# Mutations at the interface of a nanobody with an HTH cro/C1-type domain-containing protein

The nanobody covered an acidic helix of its target, an HTH cro/C1-type domain-containing protein, together with the N-terminal loop and neighbouring hydrophobic patches. All structures and binding effects described here, however plausible, were computed rather than measured.

Target sequence: MKMFNPPHPGEIIADSLEELGLGIRDLARALNVAPSTVQRLVSCKAAVTPEMAIKLSQVLGSSPRLWLKLQETYSLDKAEKTVDISKLTPLFKSAHVSHT

Starting nanobody: EVQLVESGGGLVQPGGSLRLSCAASGFFFEFESMYWVRQAPGKGLEWVSEISPDGDDTKYPQSVRGRFTISRDNAKNTLYLQMNSLRPEDTAVYYCAKIRYILGSGGEIRKRLVRGQGTLVTVSS

A model of the two together, with the target as the first chain:
């Protein structure tokens, strides 16, 4: 059984700021965005967009694809807990989808 | 420096209750998921609970679901575990924990469990 929820990219950003001894305003300056943009990102109130993923990879490291993968994993996990699929009918029949 | 200090453990009879606390400092507590893990004598670590940064998303394994409740108070930088209907198999050292994420130079993300010294819970007649 899977125990842990996937982290929001904001948690990794918060750990990076802690390691660097920097605050929200320092990161906002480095990313050339408003402090409120960084605040929403670290508090998990905003998603990492492709533009932000590129900026984060330049400023904090890693790659844009890693930042986007983190967001994808978080968002899908959260959606799987709330989206009701019980009334959704596949358009592809079982004979079309051979693998179960 | 990250510090996690657990308290509230002790000896209780089966069916009893305990509330564990964890005082956190040295990191952005309000932006991080928090965890309780436990280690029974001679066993490995077992995840007991998880709570999201805002407290809205909690997770429990089947072994404790319905009996344990994780909560947090971000104003006090404190994590809690309410343990009810305790059983002998709940006997363990309980640790407050966080995951530290480390960006690797090769673009990978490594993670490390950071935990306190633990607090002993003994459930026995």
């Amino acid at each position: 059984m899977k125990m842990f929820n996937p982290p929001h990219p904001g948690e990794i950003i918060a750990d990076s700021l802690e390691e660097l001894g920097l605050g929200i305003r320092d990161l906002a300056r480095a990313l050339n965005v408003a402090p409120s943009t960084v605040q929403r990102l670290v508090s998990c109130k905003a998603a990492v967009t492709p533009e932000m993923a590129i900026k984060l990879s330049q400023v904090l490291g890693s790659s844009p694809r890693l930042w986007l993968k983190l967001q994808e994993t978080y968002s899908l996990d959260k959606a799987e807990k709330t989206v009701d699929i019980s009334k959704l009918t596949p358009l592809f029949k079982s004979a079309h989808v051979s693998h179960t | 420096e990250v510090q996690l200090v657990e308290s509230g453990g002790g000896l209780v009879q089966p069916g009893g209750s305990l509330r564990l606390s964890c005082a956190a400092s040295g990191f952005f507590f309000e932006f991080e998921s928090m965890y309780w893990v436990r280690q029974a004598p001679g066993k490995g670590l077992e995840w007991v609970s998880e709570i999201s940064p805002d407290g809205d998303d909690t997770k429990y394994p089947q072994s404790v679901r319905g009996r344990f409740t994780i909560s947090r108070d971000n104003a006090k930088n404190t994590l809690y575990l309410q343990m009810n209907s305790l059983r002998p198999e709940d006997t363990a050292v309980y640790y407050c924990a966080k995951i530290r994420y480390i960006l690797g130079s090769g673009g990978e993300i490594r993670k490390r469990l950071v935990r306190g010294q633990g607090t002993l819970v003994t459930v026995s007649s």

Residues were numbered sequentially along each chain, not by an antibody scheme. In the starting model, binder Phe28 and Phe31 of CDR1 lay around target Ala14, and binder Ser33 hydrogen-bonded to target Glu11. Binder Tyr35, Trp47 and Glu50 met the target's N-terminal loop. In CDR3, Tyr101, Leu103 and Ile109 gathered around target Ile12, while Lys98 and Arg100 paired with the acidic helix.

Each candidate was made from the best design so far, and its mutations were carried forward only where stated.

## Ser33Arg+Arg100Tyr+Gly107Tyr

This candidate was predicted to bind less tightly than the starting design. The original binder residues had linked position 33 to target Glu11, 100 to Glu19 and 107 to Ser62. No reliable pose emerged, so the fate of these polar contacts was unknown.

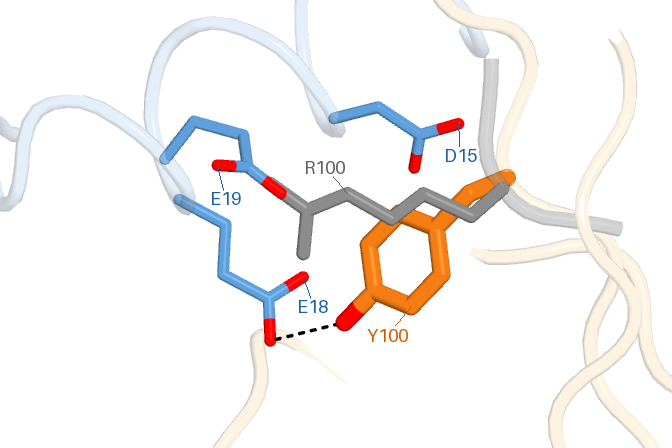
Arg100Tyr is shown with the old side chain gray, the new one orange, and target Asp15, Glu18 and Glu19 blue. In every panel, a dashed line is a polar contact in that particular model; a bond that most other predictions lack is treated as absent in the text.

## Phe28Met+Pro53His+Asp57Ser

The predicted consequence of these mutations was preserved binding. Binder Met28 kept only target Leu17 of the ring's former partners, and Ser57 gave up bonds to target Asn5 and Lys81. Binder His53 gained a hydrogen bond to target His8 and packing against Cys44, possibly offsetting those losses.

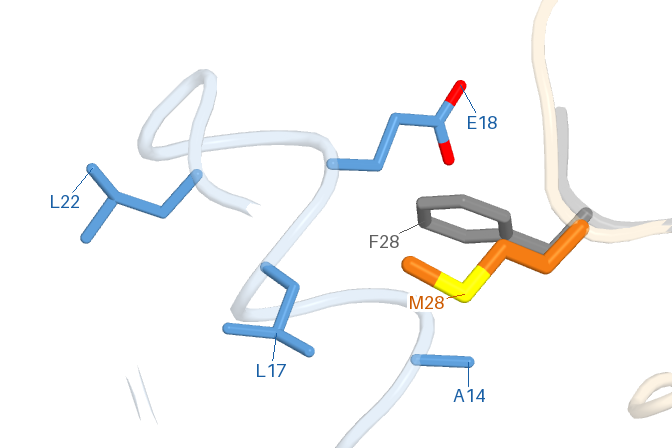
Phe28Met is shown with target Ala14, Leu17, Glu18 and Leu22.

## Asp57Gly+Ile99Leu+Arg100Lys

This set amounted to a downgrade in modelled binding. Binder Asp57 and Arg100 had formed salt bridges with target Lys81 and Glu19, respectively. Glycine cannot form such a bridge, but the candidate could not be placed with confidence and the cause remained open.

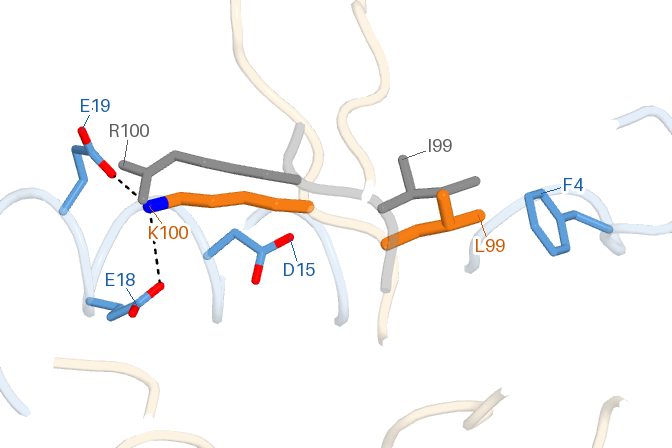
Arg100Lys and Ile99Leu are shown with target Phe4, Asp15, Glu18 and Glu19.

## Gly26Arg+Phe28Trp+Pro53Leu

This variant was computed to bind about as well as the starting design. Binder Trp28 retained target Ala14 and Leu17 and exchanged Glu18 for Gly23 and Ile24, suggesting room for a larger ring. Binder Leu53 met target Ser43 and Cys44 instead of Glu11, while Arg26 only grazed target Glu18.

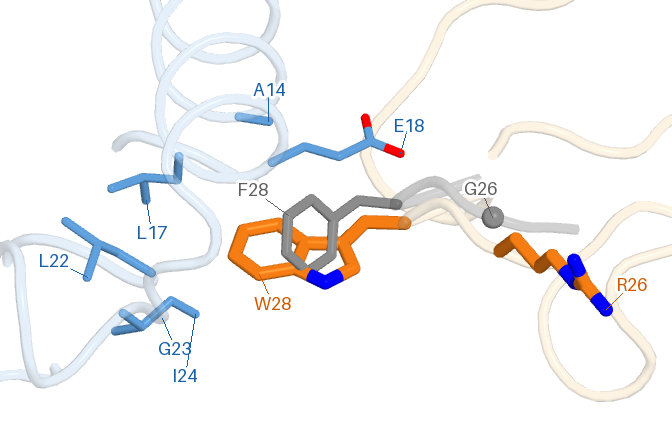
Phe28Trp and Gly26Arg are shown with target Ala14, Leu17, Glu18 and Ile24.

## Phe31Tyr+Pro53Asn+Gly107Asp

This candidate was predicted to bind more tightly and became the best design so far, carrying all three mutations forward. Binder Tyr31 stayed against target Val42 and Ser43 and added a hydrogen bond to Gln39, as its hydroxyl allows. Binder Asp107 bonded to target Ser63, and Gly106 took over the backbone bond to target Ser62. Binder Asn53 made little contact. The new polar bonds plausibly helped, although no mutation was tested alone.

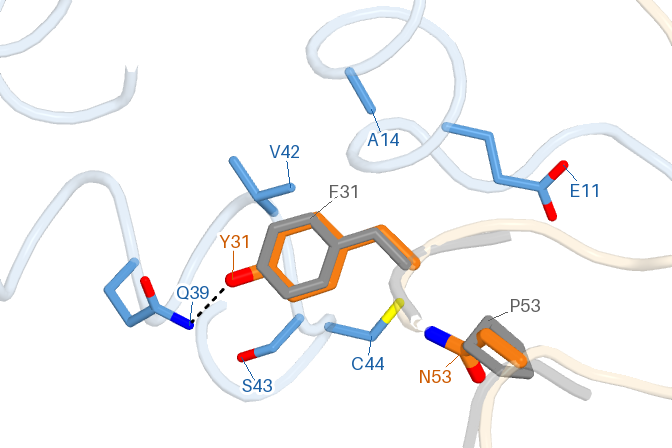
Phe31Tyr and Pro53Asn are shown with target Gln39, Val42, Ser43 and Cys44.

## Glu32Ser+Glu108Ser+Ile109Val

The modelled consequence was strengthened binding, and these mutations were also kept. Binder Glu32 had sat near target Glu11, Asp15 and Glu18, so a neutral serine probably relieved charge repulsion. In CDR3, Val109 rested on target Leu66 where isoleucine had touched Leu70, and Ser108 brushed the same Leu66. The separate contributions were unresolved.

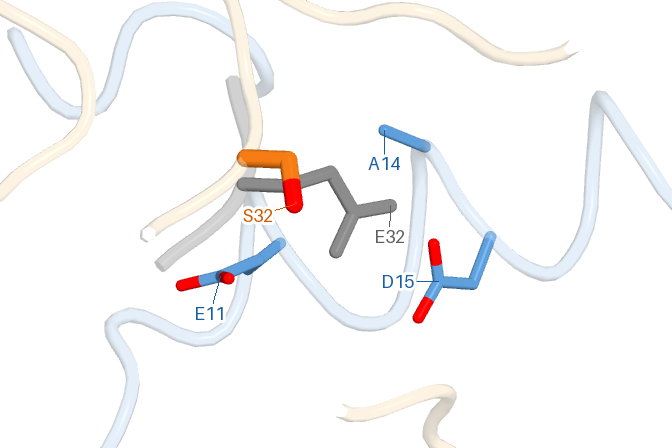
Glu32Ser is shown with target Glu11, Ala14 and Asp15.

## Tyr31Leu+Tyr101Leu+Leu103Trp

These mutations were a large downgrade in predicted binding. Binder Tyr31 had covered target Ala14, Val42 and Ser43, while Tyr101 and Leu103 had flanked target Ile12. Reshaping all three side chains may have spoiled the fit, but there was no dependable pose to confirm this.

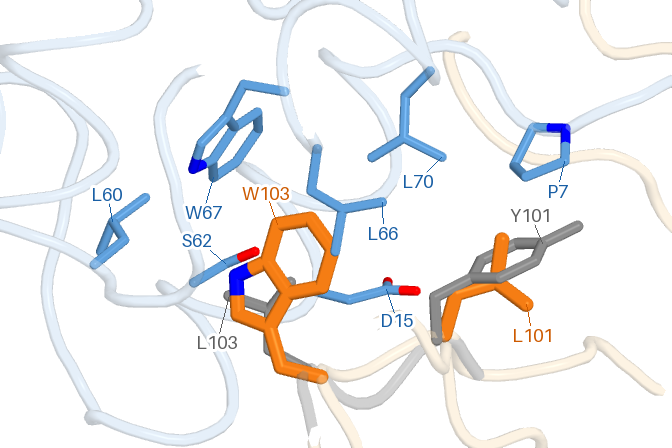
Leu103Trp and Tyr101Leu are shown with target Pro7, Asp15, Leu60 and Trp67.

## Phe28Lys+Tyr31Phe+Ser33Tyr

This variant was expected to bind worse than the best design so far. Binder Lys28 lost the ring's packing on target Ala14, Leu17 and Glu18, and Tyr33 kept the backbone bond to target Glu11 but not the side-chain bond. Binder Phe31 retained its predecessor's packing, making the other two mutations likelier causes.

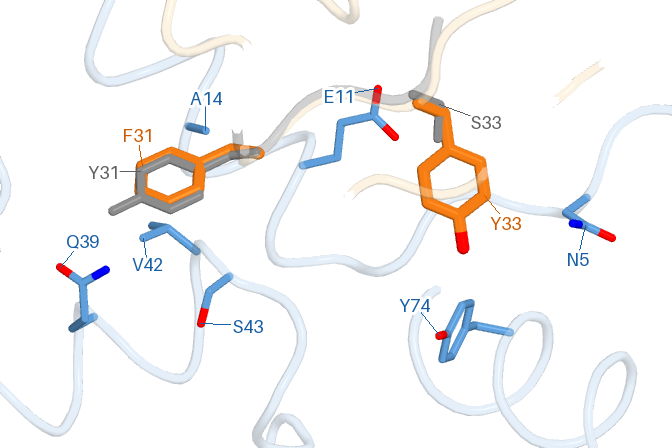
Tyr31Phe and Ser33Tyr are shown with target Asn5, Glu11, Ala14 and Val42.

## Tyr31Val+Ser33Lys+Asn53Phe

This candidate was predicted to bind less tightly than the best design so far. The smaller binder Val31 no longer reached target Ala14 or Val42, and Lys33 lost the side-chain bond to target Glu11. New contacts, including binder Lys33 with target Asn5 and binder Phe53 with target Cys44, apparently did not compensate.

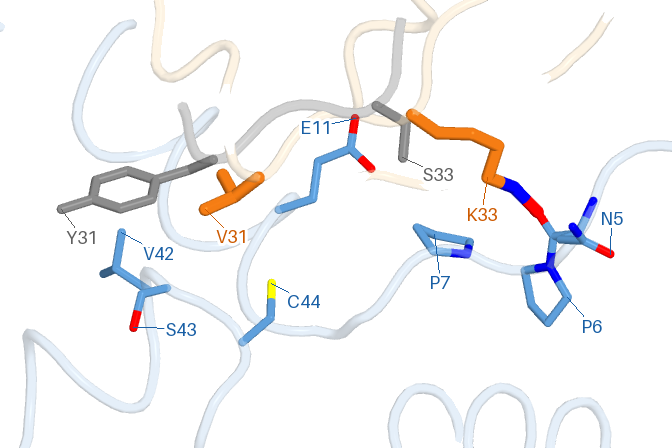
Tyr31Val and Ser33Lys are shown with target Asn5, Glu11, Val42 and Ser43.

## Tyr101Arg+Leu103Glu+Val109Phe

The computed consequence was greatly weakened binding. Binder Glu103 left the hydrophobic patch of target Ile12, Leu60 and Trp67, a poor setting for a carboxylate. That loss may have outweighed both a salt bridge from binder Arg101 to target Glu11 and broader packing by binder Phe109.

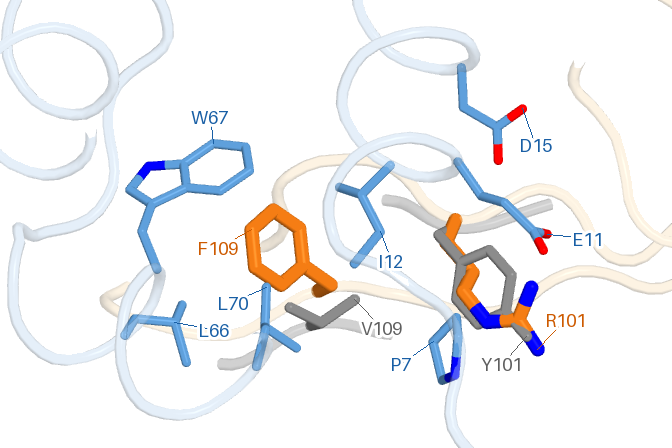
Tyr101Arg and Val109Phe are shown with target Glu11, Ile12, Leu66 and Trp67.

## Phe28Pro+Asp54Tyr+Gly106Tyr

This set represented a downgrade in predicted binding. Binder Pro28 scarcely reached target Ala14, Tyr54 traded a salt bridge with target Lys45 for a bond to the target's Ser43 backbone, and Tyr106 lost the backbone bond to target Ser62. Any of these could have contributed.

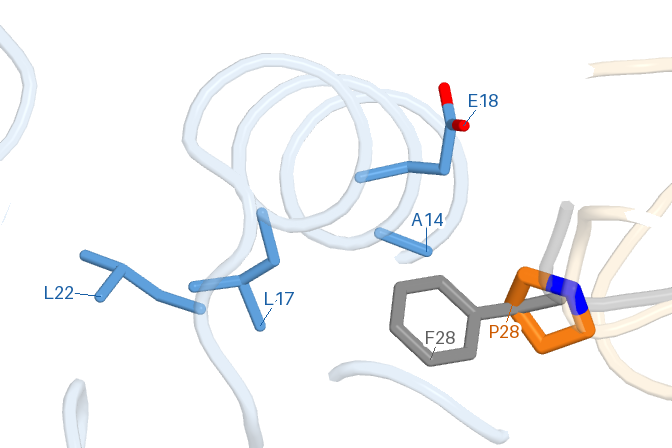
Phe28Pro is shown with target Ala14, Leu17, Glu18 and Leu22.

## Tyr31Phe+Lys59Asn+Leu103Lys

This variant was modelled to bind far worse. Binder Phe31 and Asn59 preserved the earlier contacts, and Lys103 still lay against target Ile12, Leu60 and Trp67 while adding hydrogen bonds. These contacts did not explain the drop. Burying a charge among hydrophobic groups was one possible cost, and binder Phe28 and Gly106 also lost contacts with target Leu17 and Ser62, respectively.

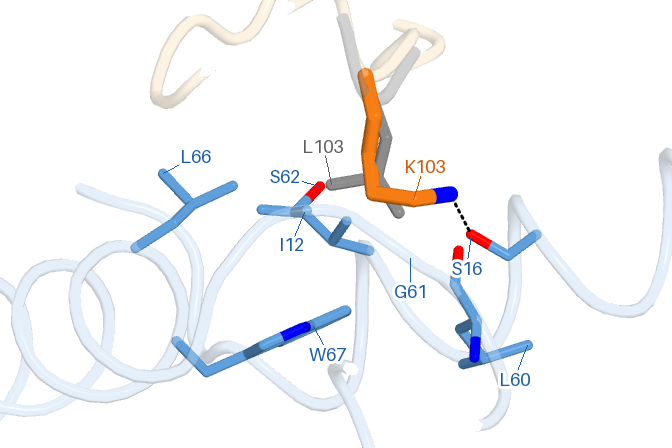
Leu103Lys is shown with target Ile12, Ser16, Leu60 and Trp67.

## Phe28Tyr+Lys98Ile+Ile99His

This candidate was predicted to bind much less tightly than the best design so far. Binder Tyr28 kept the ring's packing and added a bond to the backbone of target Leu22. The damage more probably arose in CDR3, where Ile98 lost the salt bridge to target Asp15 and His99 lost packing on target Phe4.

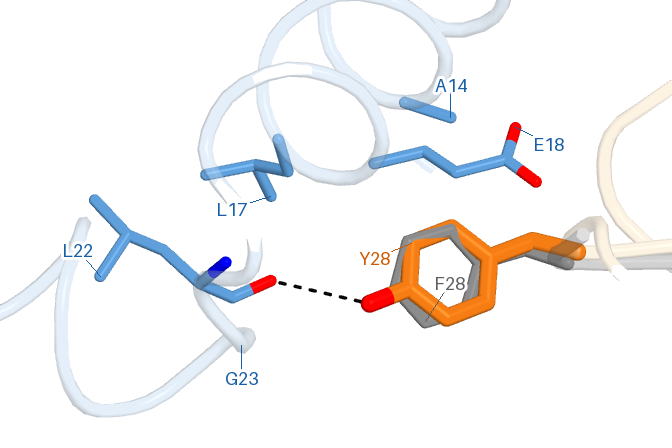
Phe28Tyr is shown with target Ala14, Leu17, Glu18 and Leu22.

## Ser33Thr+Arg100Ala+Arg112Ile

The expected consequence was weakened binding. Binder Thr33 maintained the hydrogen bonds to target Glu11, and position 112 had no lasting contact before or after. Binder Ala100 lost a salt bridge, which in this design went to target Glu18. Removing positive charge opposite an acidic surface was a plausible cause.

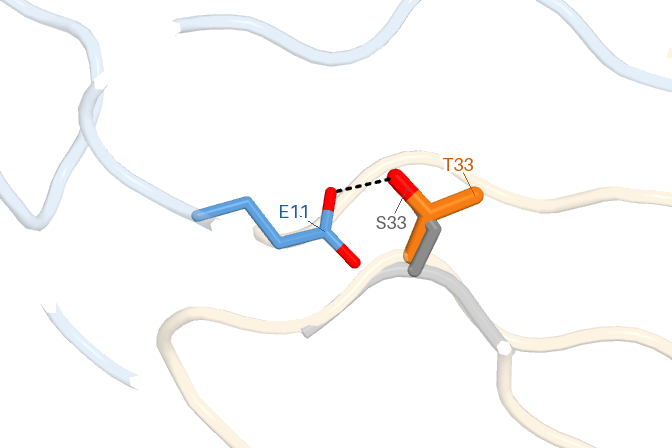
Ser33Thr is shown with target Glu11.

## Phe28Glu+Tyr31Leu+Ser108Val

These mutations amounted to a large downgrade in computed binding. Binder Glu28 lost the packing on target Ala14, Leu17 and Glu18 and added negative charge to a loop facing the acidic helix. Binder Leu31 also lost target Ala14, and Val108 had no stable partner. Diminished CDR1 packing seemed the likeliest explanation.

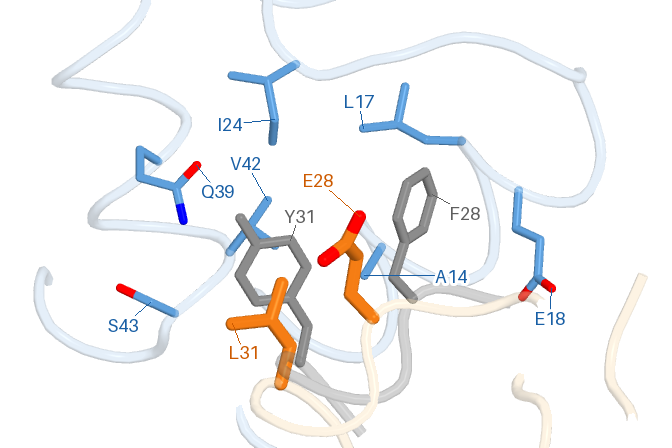
Tyr31Leu and Phe28Glu are shown with target Ala14, Leu17, Glu18 and Val42.

## Gly26Arg+Leu103Gln+Gly106Glu

This variant was predicted to bind worse. Binder Gln103 replaced hydrophobic packing with hydrogen bonds to target Ser16, Ser62 and the Leu60 backbone, perhaps a poor exchange. Binder Glu106 also lost the backbone bond to target Ser62, while Arg26 remained peripheral.

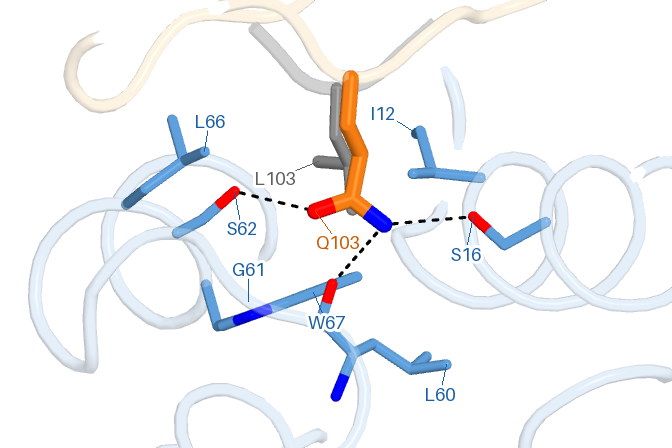
Leu103Gln is shown with target Ile12, Ser16, Leu60 and Ser62.

## Lys59Ala+Tyr101Phe+Leu103Tyr

This candidate was expected to bind about as tightly as the best design so far and was not kept. Binder Phe101 preserved the tyrosine's contacts, suggesting that the hydroxyl was dispensable. Binder Tyr103 still covered target Ile12 and Trp67 while bonding to Ser16 and the Leu60 backbone, so it supplied packing without charge. Binder Ala59 exchanged a bond to target Asn5 for contact with Phe4.

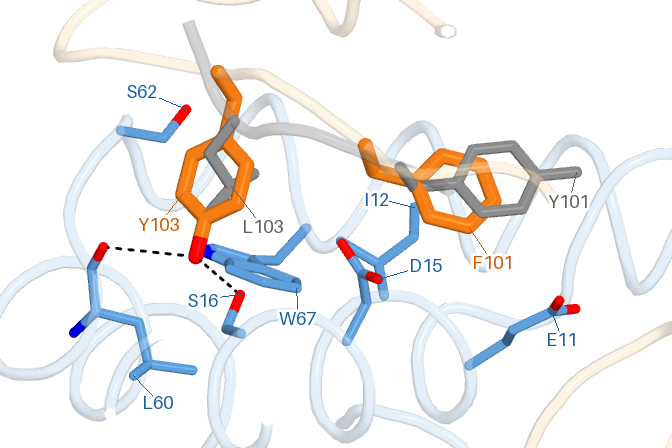
Leu103Tyr and Tyr101Phe are shown with target Ile12, Asp15, Ser16 and Trp67.

## Ser33Thr+Ser52Asn+Gly104Gln

The predicted consequence was strengthened binding, and all three mutations were carried forward. Binder Thr33 bonded to target Glu11 as serine had, and neither binder position 52 nor 104 engaged the target consistently before or after. The contacts did not account for the gain.

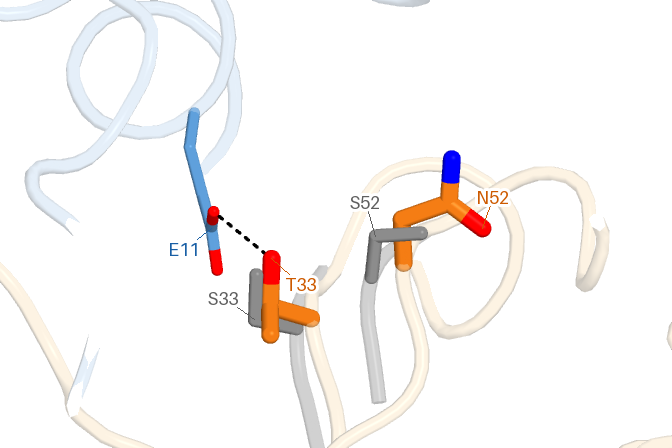
Ser33Thr and Ser52Asn are shown with target Glu11.

## Tyr31Thr+Ser32Tyr+Tyr101Ile

This set was a large downgrade in modelled binding. Binder Thr31 lost the ring's packing and its bond to target Gln39, Tyr32 pressed against target Glu11, Ala14 and Asp15, and Ile101 no longer touched target Glu11. The pose shifted, taking binder Phe28 off target Ala14, Leu17 and Glu18. Moving bulk from position 31 to 32 may have displaced CDR1.

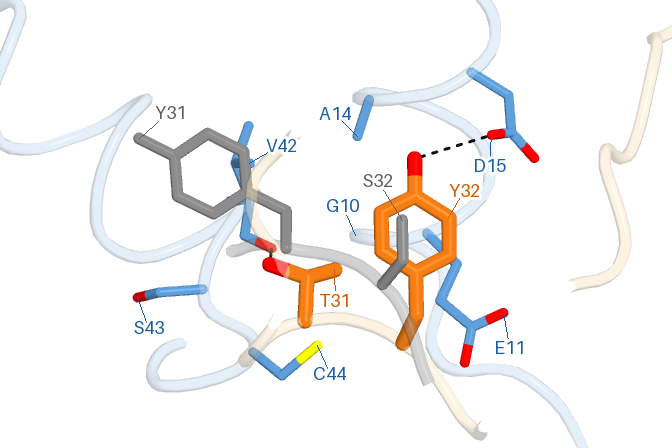
Tyr31Thr and Ser32Tyr are shown with target Glu11, Ala14, Asp15 and Val42.

## The final design and the target's preferences

The best design overall carried Phe31Tyr+Glu32Ser+Ser33Thr+Ser52Asn+Pro53Asn+Gly104Gln+Gly107Asp+Glu108Ser+Ile109Val. It was predicted to bind far better than the starting nanobody, and its interface was modelled with confidence.

Final sequence: EVQLVESGGGLVQPGGSLRLSCAASGFFFEYSTMYWVRQAPGKGLEWVSEINNDGDDTKYPQSVRGRFTISRDNAKNTLYLQMNSLRPEDTAVYYCAKIRYILQSGDSVRKRLVRGQGTLVTVSS

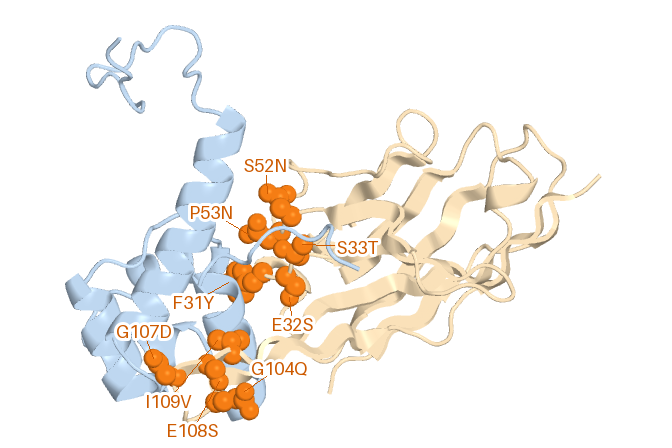
The final complex is shown with the target pale blue, the binder pale orange and the side chains that differ from the start as orange spheres.

Because mutations came in groups, the preferences at single positions were inferences. In CDR1, the predictions favored a large hydrophobic side chain at binder position 28, against target Ala14 and Leu17, and an aromatic ring at 31, with tyrosine able to reach target Gln39. They also favored a small neutral residue at 32 and serine or threonine at 33 to bond with target Glu11.

In CDR3, they favored Lys98 opposite target Asp15, Ile99 on target Phe4, and an aromatic ring at 101 over target Pro7 and Ile12. Position 103 suited leucine, or tolerated tyrosine, against target Ile12 and Trp67. Every candidate that replaced binder Arg100 fared worse, although its salt bridge was absent from the final model. Around this core, binder Tyr35 and Trp47 covered target Phe4, and binder Glu50, Asp54 and Asp107 paired with target Asn5, Lys45 and Ser63, respectively. Binder Val109 lay on target Leu66 and Leu70.

The predictions disfavored charge or proline at binder position 28, non-aromatic residues at 31, bulk at 33, charge or glutamine at 103, and replacement of Gly106. Overall, they favored keeping positive charge and avoiding negative charge opposite the acidic helix, and adding hydrogen bonds only where the hydrophobic packing stayed intact and uncharged.